# Fitting an antibody to a Micrococcales toxin

This site asks a binder to cover greasy side chains while accommodating the charges around them. It lies on the toxin component of a Micrococcales toxin-antitoxin system, where strands bearing valine, leucine and methionine meet helices carrying both basic and acidic residues.

Target sequence, possibly a single domain: MRRLHDSARKHFRRDRLTEAGVLYAAQHSLYQVPLDDEDDPRRWLMLGFDDSGRMLELVVLVFDSGDELIIHAMKARPQYLDLLT

Starting antibody Fv: VH: QVQLQESGPGLVKPSETLSLTCSISGVDLEDVYFSWIRQSPGKGLEWIGYITYYGFPQYNPSLKSRLTISVDTSKNQFSLKITSVTAADTAVYYCASGGEDYDWALAYWGQGTPVTVSS VL: EIVLTQSPATLSVSPGGRASLSCRASQSVDNYLSWYQQKPGQAPRLVIYGASKRATDISPRFSGSRSGTDFNLTISRMQSGDFAVYFCQQNRIFPYTFGQGTKLEIK

A model of the two together, with the target as the first chain:
Amino acid sequence: MRRLHDSARKHFRRDRLTEAGVLYAAQHSLYQVPLDDEDDPRRWLMLGFDDSGRMLELVVLVFDSGDELIIHAMKARPQYLDLLT
Amino acid sequence: QVQLQESGPGLVKPSETLSLTCSISGVDLEDVYFSWIRQSPGKGLEWIGYITYYGFPQYNPSLKSRLTISVDTSKNQFSLKITSVTAADTAVYYCASGGEDYDWALAYWGQGTPVTVSS
Amino acid sequence: EIVLTQSPATLSVSPGGRASLSCRASQSVDNYLSWYQQKPGQAPRLVIYGASKRATDISPRFSGSRSGTDFNLTISRMQSGDFAVYFCQQNRIFPYTFGQGTKLEIK
């Protein structure tokens, strides 16, 4: 099950994000890299587009159970586009 | 008021490791990324790399094999290590930072710290 | 790697005059081009970001512009504090790069 922690909502007003858009970007992420080695939960950087076509950067906790907790979400820095190519 | 301050030894012997720390205040660490830049007469300004508060680094390919950038959010610090240094690593080293409000340009700089690689 | 070529290497301008500094990118960086001013013994200072936007507390005498891959910094009514070395930097395409600098000196 994928859900948001309150810490992921810090930039919602600034970046005009929605919970649905963030969950969509995580579910359909185009780039994923681990930030930790062999931890449970493991932290991942994920890049994906929301329903309005903006690229989001997300930090997601992935548990051994398969549960996911999004702890950071914001409009992706444009420099991250190079990571998708 | 955003403030950055470099610290570390000014003299490093060849083949040893250059190690610097940048202390940061006056900004929410989640809103910026943290860059290292160096300046030498031979190469001018050279971008070394950056790291985000959640620990995702990007390194200049010319240095990547010798380079580690780390962040310690509990201490509001980020660090630079360059292994196996030579005279070519002699430079003034800056930490710098910026965020979306400046289109990720380097809006905030430390004062710089000179590092000499010499026996 | 994107090369930023600044010209001229040195520019002499009388106080009260106007300076025009050029930075040419080897390929498109969109508007992700910034300009920095550096005085001796000091860190660089952000002057222009996003090709044409002035940083906080930068005089409107400073103006940035873009035409394709050609970028210009213009300083009108030159004051003593404006004589420095100016660098352009791109932060669009990794690795990020600086130009070699233009020294703006008193004529």

All structures and binding effects here are computed, and none is measured. H: and L: mark the antibody's heavy and light chains, each numbered sequentially, while target residues have no prefix.

At the outset, H:Tyr54 and H:Phe56 of CDR-H2 cover the patch around Leu35 and Leu45. Acidic heavy-chain residues pair with Lys10, Arg14 and Lys75, and H:Trp104 joins the light chain around Gln79. Each mutant is compared with the parent sequence, the best design up to that point.

## 1. H:Asp31Tyr/L:Ile93Thr

Computed binding goes down sharply with H:Asp31Tyr/L:Ile93Thr. In CDR-H1, the tyrosine gives up a salt bridge with Arg14 to lie against His11, Arg14 and Met74, hydrogen bonding to His11. The bridges from H:Asp28 to Lys10 and H:Glu100 to Arg14 also disappear, while either residue at L:93 only grazes Asp82. The new contacts apparently cannot repay the lost charge pairs.

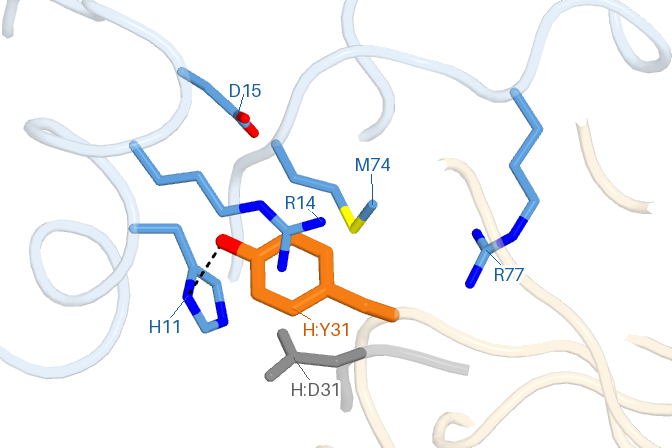
H:Asp31Tyr near His11, Arg14 and Met74, with the old side chain gray, the new one orange and target residues blue. Throughout, dashed lines are the polar contacts of just the one model drawn; the discussion ignores those that don't recur across predictions.

## 2. H:Tyr33Arg/L:Tyr32Trp

H:Tyr33Arg/L:Tyr32Trp is predicted to be strongly deleterious. In the parent sequence, H:Tyr33 brushes Arg77 and L:Tyr32 of CDR-L1 rests on Pro78. The mutant cannot be placed reliably on the target, so repulsion between arginines and crowding by tryptophan remain conjectures.

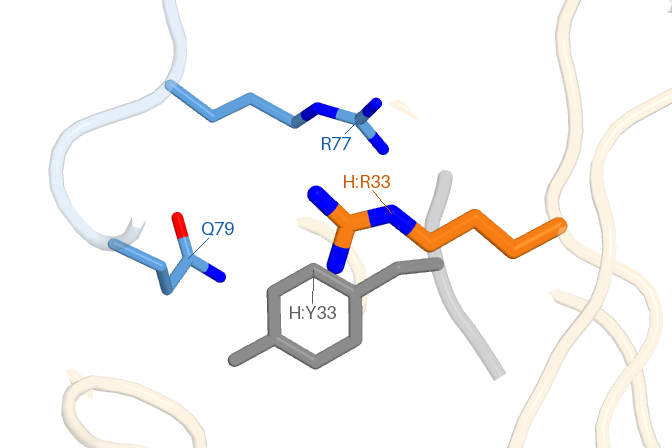
H:Tyr33Arg with the target's Arg77 and Gln79.

## 3. H:Trp104Gln/L:Asn91Leu

The mutant H:Trp104Gln/L:Asn91Leu comes out far behind in the prediction. The CDR-H3 tryptophan spreads over Met74, Arg77 and Gln79, and L:Asn91 of CDR-L3 makes a backbone hydrogen bond to Gln79. No dependable complex emerges for the mutant. Losing the broad ring is a plausible cause, though leucine may also disturb its loop.

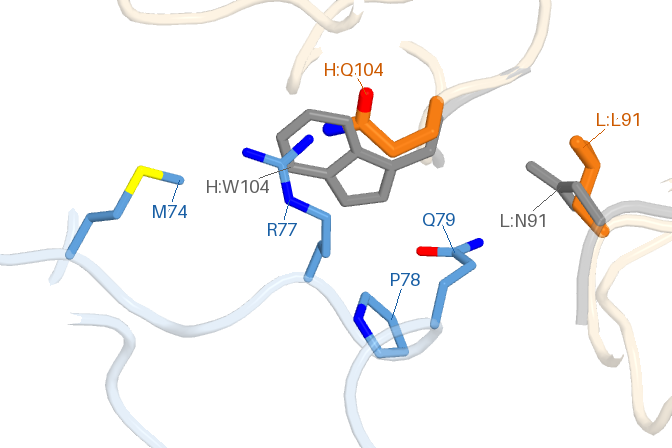
H:Trp104Gln/L:Asn91Leu overlaid on the parent's pose, beside Met74, Arg77, Pro78 and Gln79.

## 4. H:Asp28Leu/H:Asp103Thr

With H:Asp28Leu/H:Asp103Thr, the modelled interaction gets much weaker. H:Asp28 forms a salt bridge with Lys10, whereas H:Asp103 hardly reaches Gln79. Removing negative charge may hurt near so many basic residues, but the mutant's placement is uncertain and neither change can be singled out.

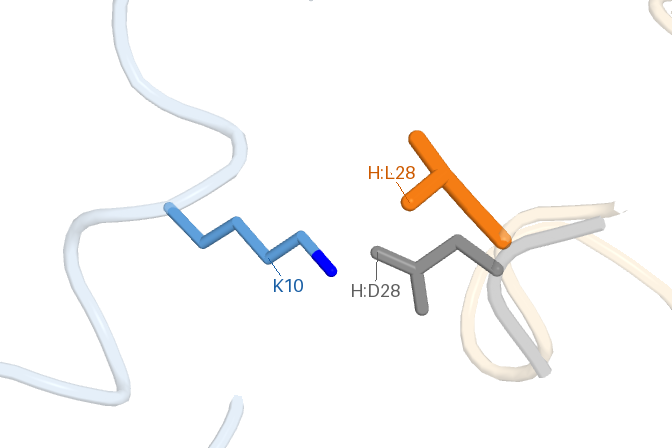
H:Asp28Leu superimposed on the parent's pose near Lys10.

## 5. H:Gln58Glu/L:Arg92Met

The pair H:Gln58Glu/L:Arg92Met is predicted to diminish binding greatly. Methionine cannot reproduce the salt bridge from L:Arg92 to Asp82, and glutamate puts a charge where H:Gln58 skims the nonpolar Leu83. Either could be costly, although there is no trustworthy mutant structure to check.

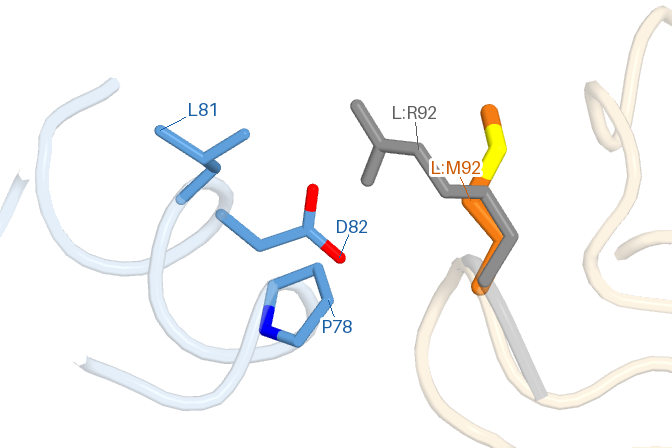
L:Arg92Met placed on the parent's pose, with Pro78, Leu81 and Asp82.

## 6. L:Asn91Met/L:Phe94Leu

L:Asn91Met/L:Phe94Leu sends computed binding far down. The original CDR-L3 residues supply a backbone hydrogen bond to Gln79 and a glancing contact with Asp82, respectively, and the mutant's binding mode is unresolved. These modest contacts do not readily explain so large a loss.

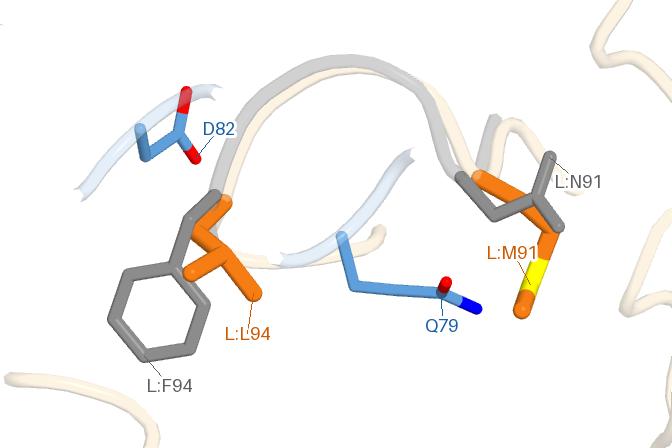
L:Asn91Met/L:Phe94Leu with Gln79 and Asp82.

## 7. H:Tyr54Ile/L:Tyr32Ile

The prediction puts H:Tyr54Ile/L:Tyr32Ile far behind the parent sequence. H:Tyr54 nestles among Leu35, Leu45, Val59 and His72, hydrogen bonds to Glu57 and Tyr80, and makes a backbone hydrogen bond to Arg43. Isoleucine lacks the ring and hydroxyl that seem to suit this mixed environment. The ring on Pro78 is removed too, and no reliable pose remains to separate the effects.

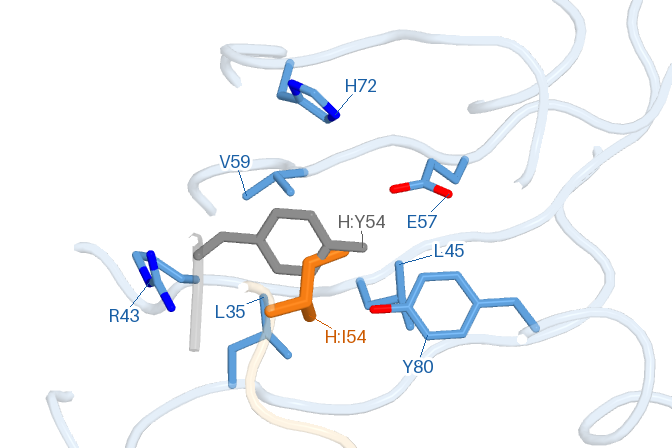
H:Tyr54Ile amid Leu35, Leu45, Glu57, Val59, His72 and Tyr80.

## 8. H:Glu30Asp

The single change H:Glu30Asp is predicted to boost binding. Glutamate at this CDR-H1 position only skirts Lys10, His11, His72 and Met74, but aspartate settles against Lys10 and forms a salt bridge. Since the charge is unchanged, the shorter side chain probably positions it better. This mutant becomes the parent sequence.

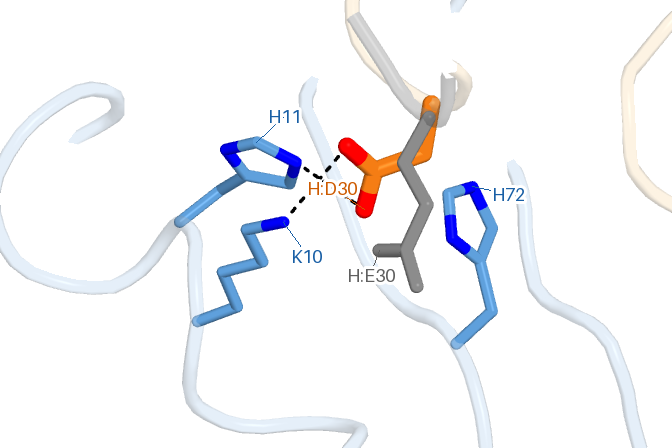
H:Glu30Asp beside Lys10, His11 and His72.

## 9. H:Asp30Glu/H:Trp104Tyr

Computed binding goes down steeply for H:Asp30Glu/H:Trp104Tyr. One change removes the aspartate just paired with Lys10, and the other shrinks the ring covering Met74, Arg77, Pro78 and Gln79. The mutant has no well-defined placement. Because the reversal probably carries its own cost, tyrosine's share is unknown.

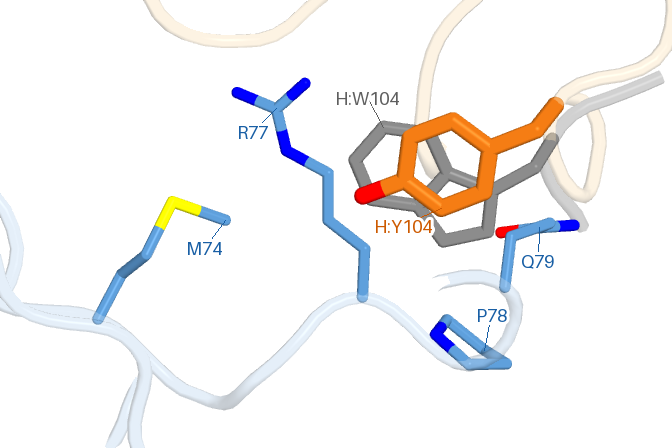
H:Trp104Tyr with Met74, Arg77, Pro78 and Gln79.

## 10. H:Asp28Phe

H:Asp28Phe is predicted to be roughly neutral. The salt bridge to Lys10 is lost, and phenylalanine finds no lasting contact. That bridge appears dispensable here, perhaps because H:Asp30 now engages the same lysine. The parent sequence keeps H:Asp28.

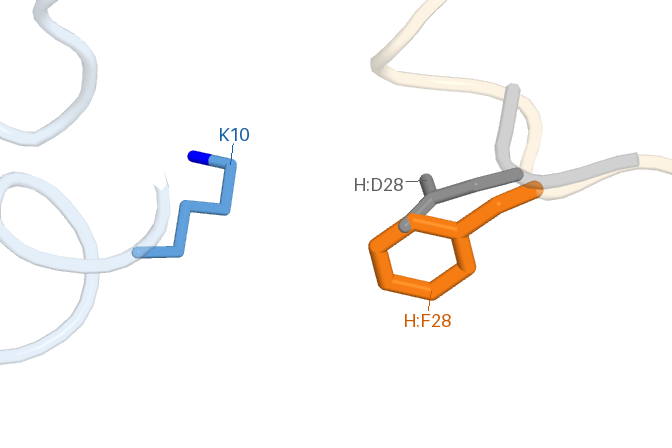
H:Asp28Phe and the target's Lys10.

## 11. H:Tyr33Asp/H:Glu100Tyr

The modelled interaction gets stronger with H:Tyr33Asp/H:Glu100Tyr. At H:33, faint contact with Arg77 and Gln79 gives way to a salt bridge with Arg77. In CDR-H3, H:Glu100 pairs with Lys75 but sits near the like charge of Asp15, whereas tyrosine lies along Arg14. H:Asp31 also gains a hydrogen bond to His11. The new charge pair and relief of repulsion may each contribute, and both changes are carried forward.

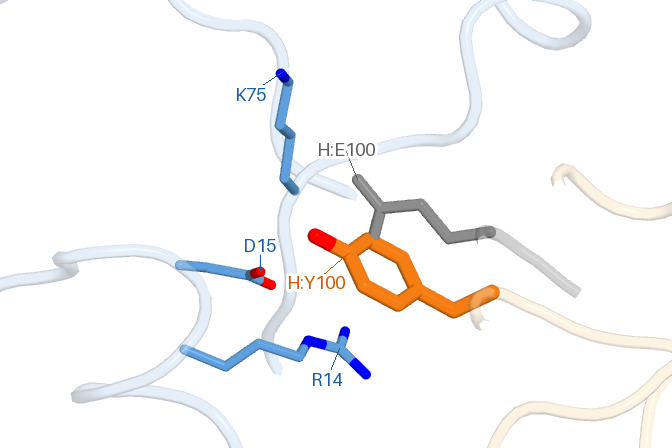
H:Glu100Tyr among Arg14, Asp15 and Lys75.

## 12. H:Tyr102Val

H:Tyr102Val leaves computed binding about level. Neither residue at this CDR-H3 position keeps in touch with the target, which probably explains the tolerance. The change is not retained.

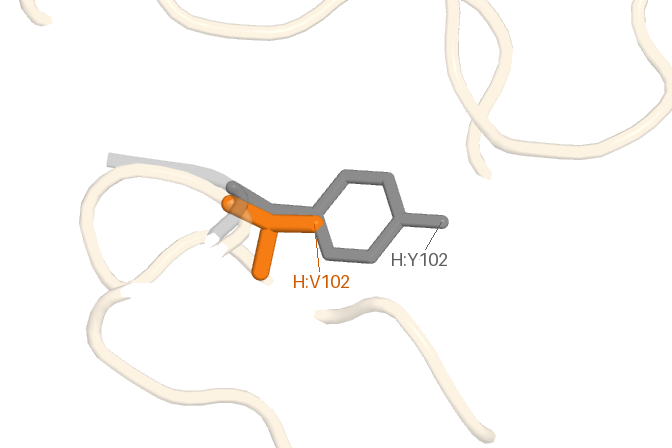
H:Tyr102Val, with no target residue close enough to draw.

## 13. H:Tyr54Arg/L:Tyr96Gly

The combination H:Tyr54Arg/L:Tyr96Gly is predicted to be deleterious. Arginine preserves the backbone hydrogen bond to Arg43 and contact with Val59 and His72, but loses Leu35, Leu45 and the hydrogen bonds to Glu57 and Tyr80. Glycine gives up the contact of L:Tyr96 with Gln79. A looser fit at either place could account for the decline.

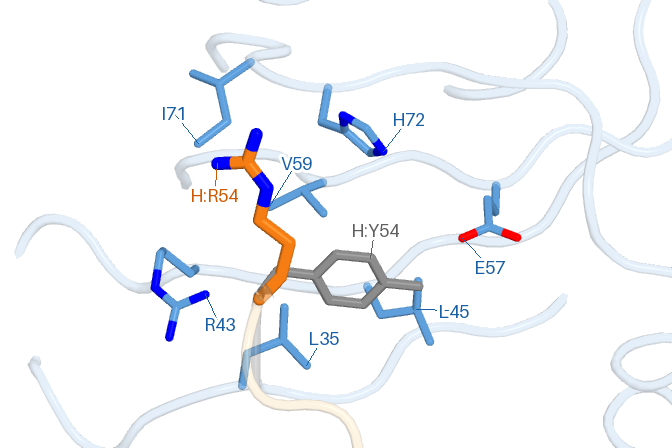
H:Tyr54Arg with Leu35, Arg43, Leu45, Glu57, Val59 and His72.

## 14. L:Phe94Pro/L:Tyr96Ile

L:Phe94Pro/L:Tyr96Ile comes out ahead in the prediction. Proline trades a marginal contact with Asp82 for a seat against Gln79, while isoleucine largely relinquishes the tyrosine's hold on that glutamine. Elsewhere, H:Tyr50 meets Gln79, H:Trp104 meets Pro78 and L:Arg92 meets Leu81, although H:Asp31 loses its bond to His11. This suggests that both chains settle closer around the helix. Both changes enter the parent sequence.

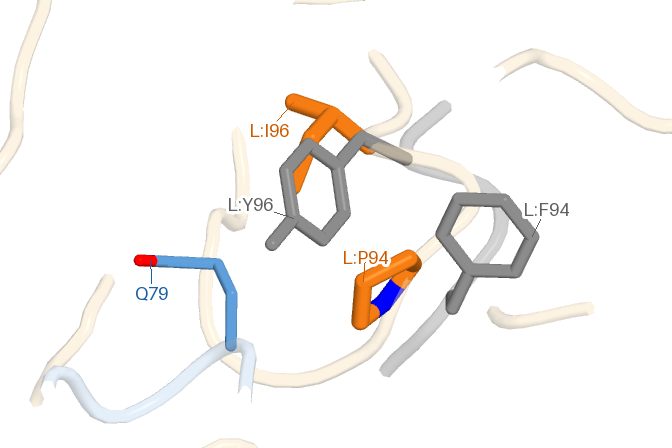
L:Phe94Pro/L:Tyr96Ile around Gln79.

## 15. H:Asp31Gly/H:Tyr100Gly

H:Asp31Gly/H:Tyr100Gly is predicted to diminish binding severely. In the parent sequence, H:Asp31 now pairs with Lys10 and H:Tyr100 leans on Arg14, while the glycines scarcely reach the target. H:Asp30 gains hydrogen bonds to His11 and His72, and H:Asp101 pairs with Arg14, but H:Tyr50 leaves Gln79 and L:Arg92 loses its bridge to Asp82. Missing side chains and more flexible loops may let the interface shift.

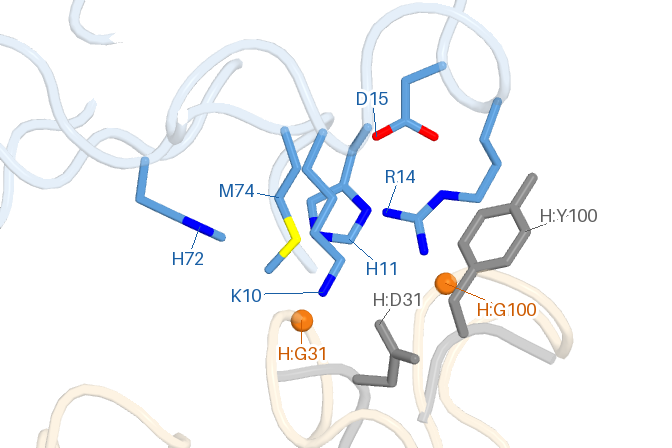
H:Asp31Gly/H:Tyr100Gly near Lys10, His11, Arg14, His72 and Met74.

## 16. L:Tyr32Phe

With L:Tyr32Phe, the modelled interaction stays about as strong. Both rings rest on Pro78, so the hydroxyl seems to add little. The parent sequence is unchanged.

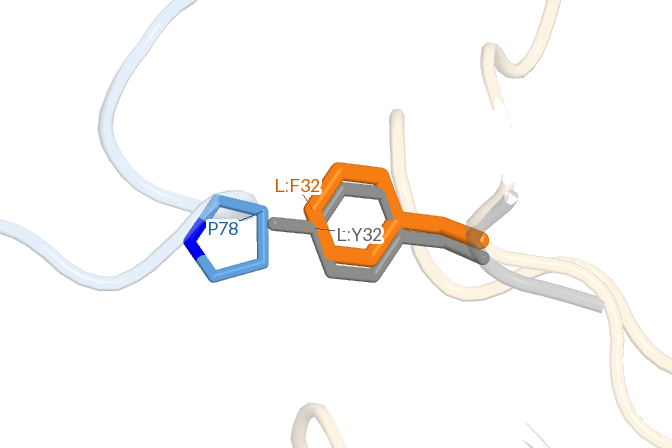
L:Tyr32Phe against Pro78.

## What the predictions favor

The best design is mutant 14, which carries H:Glu30Asp/H:Tyr33Asp/H:Glu100Tyr/L:Phe94Pro/L:Tyr96Ile. Its computed binding is far above that of the start, and its interface is modelled with confidence.

Final sequence: VH: QVQLQESGPGLVKPSETLSLTCSISGVDLDDVDFSWIRQSPGKGLEWIGYITYYGFPQYNPSLKSRLTISVDTSKNQFSLKITSVTAADTAVYYCASGGYDYDWALAYWGQGTPVTVSS VL: EIVLTQSPATLSVSPGGRASLSCRASQSVDNYLSWYQQKPGQAPRLVIYGASKRATDISPRFSGSRSGTDFNLTISRMQSGDFAVYFCQQNRIPPITFGQGTKLEIK

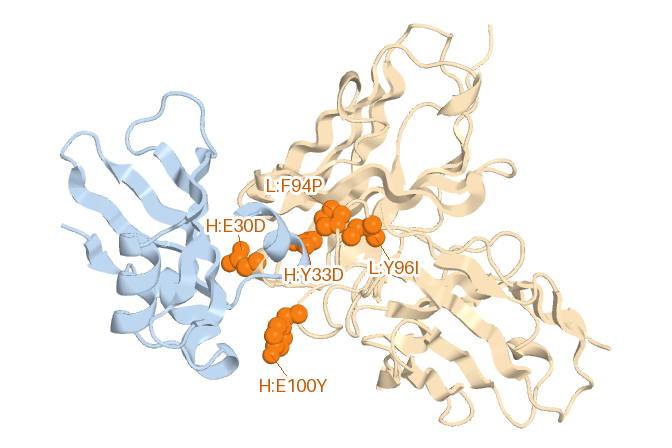
The whole final complex, with the target pale blue, the binder pale orange and side chains that differ from the start as orange spheres.

The predictions favor an aromatic center, with H:Tyr54 and H:Phe56 over the nonpolar patch, H:Tyr53 on His72, and H:Trp104 across Met74, Arg77 and Pro78. This reading rests mainly on contacts, since H:53 and H:56 are never varied and H:54 and H:104 never alone.

Around that center, they favor short acids facing basic residues: aspartates at H:30 and H:31 for Lys10, and at H:33 for Arg77. An uncharged ring at H:100 appears to suit Arg14, which has Asp15 next door. Along the helix from Pro78 to Leu83, the preferred arrangement has tyrosine or phenylalanine at L:32, asparagine at L:91, arginine at L:92 for Asp82, and proline at L:94 together with isoleucine at L:96.

H:28 and H:102 each tolerate the single change tried there. The paired changes argue, less directly, against shrinking the central rings, placing a positive charge opposite Arg77, removing the partner of Asp82, or cutting contact residues back to glycine.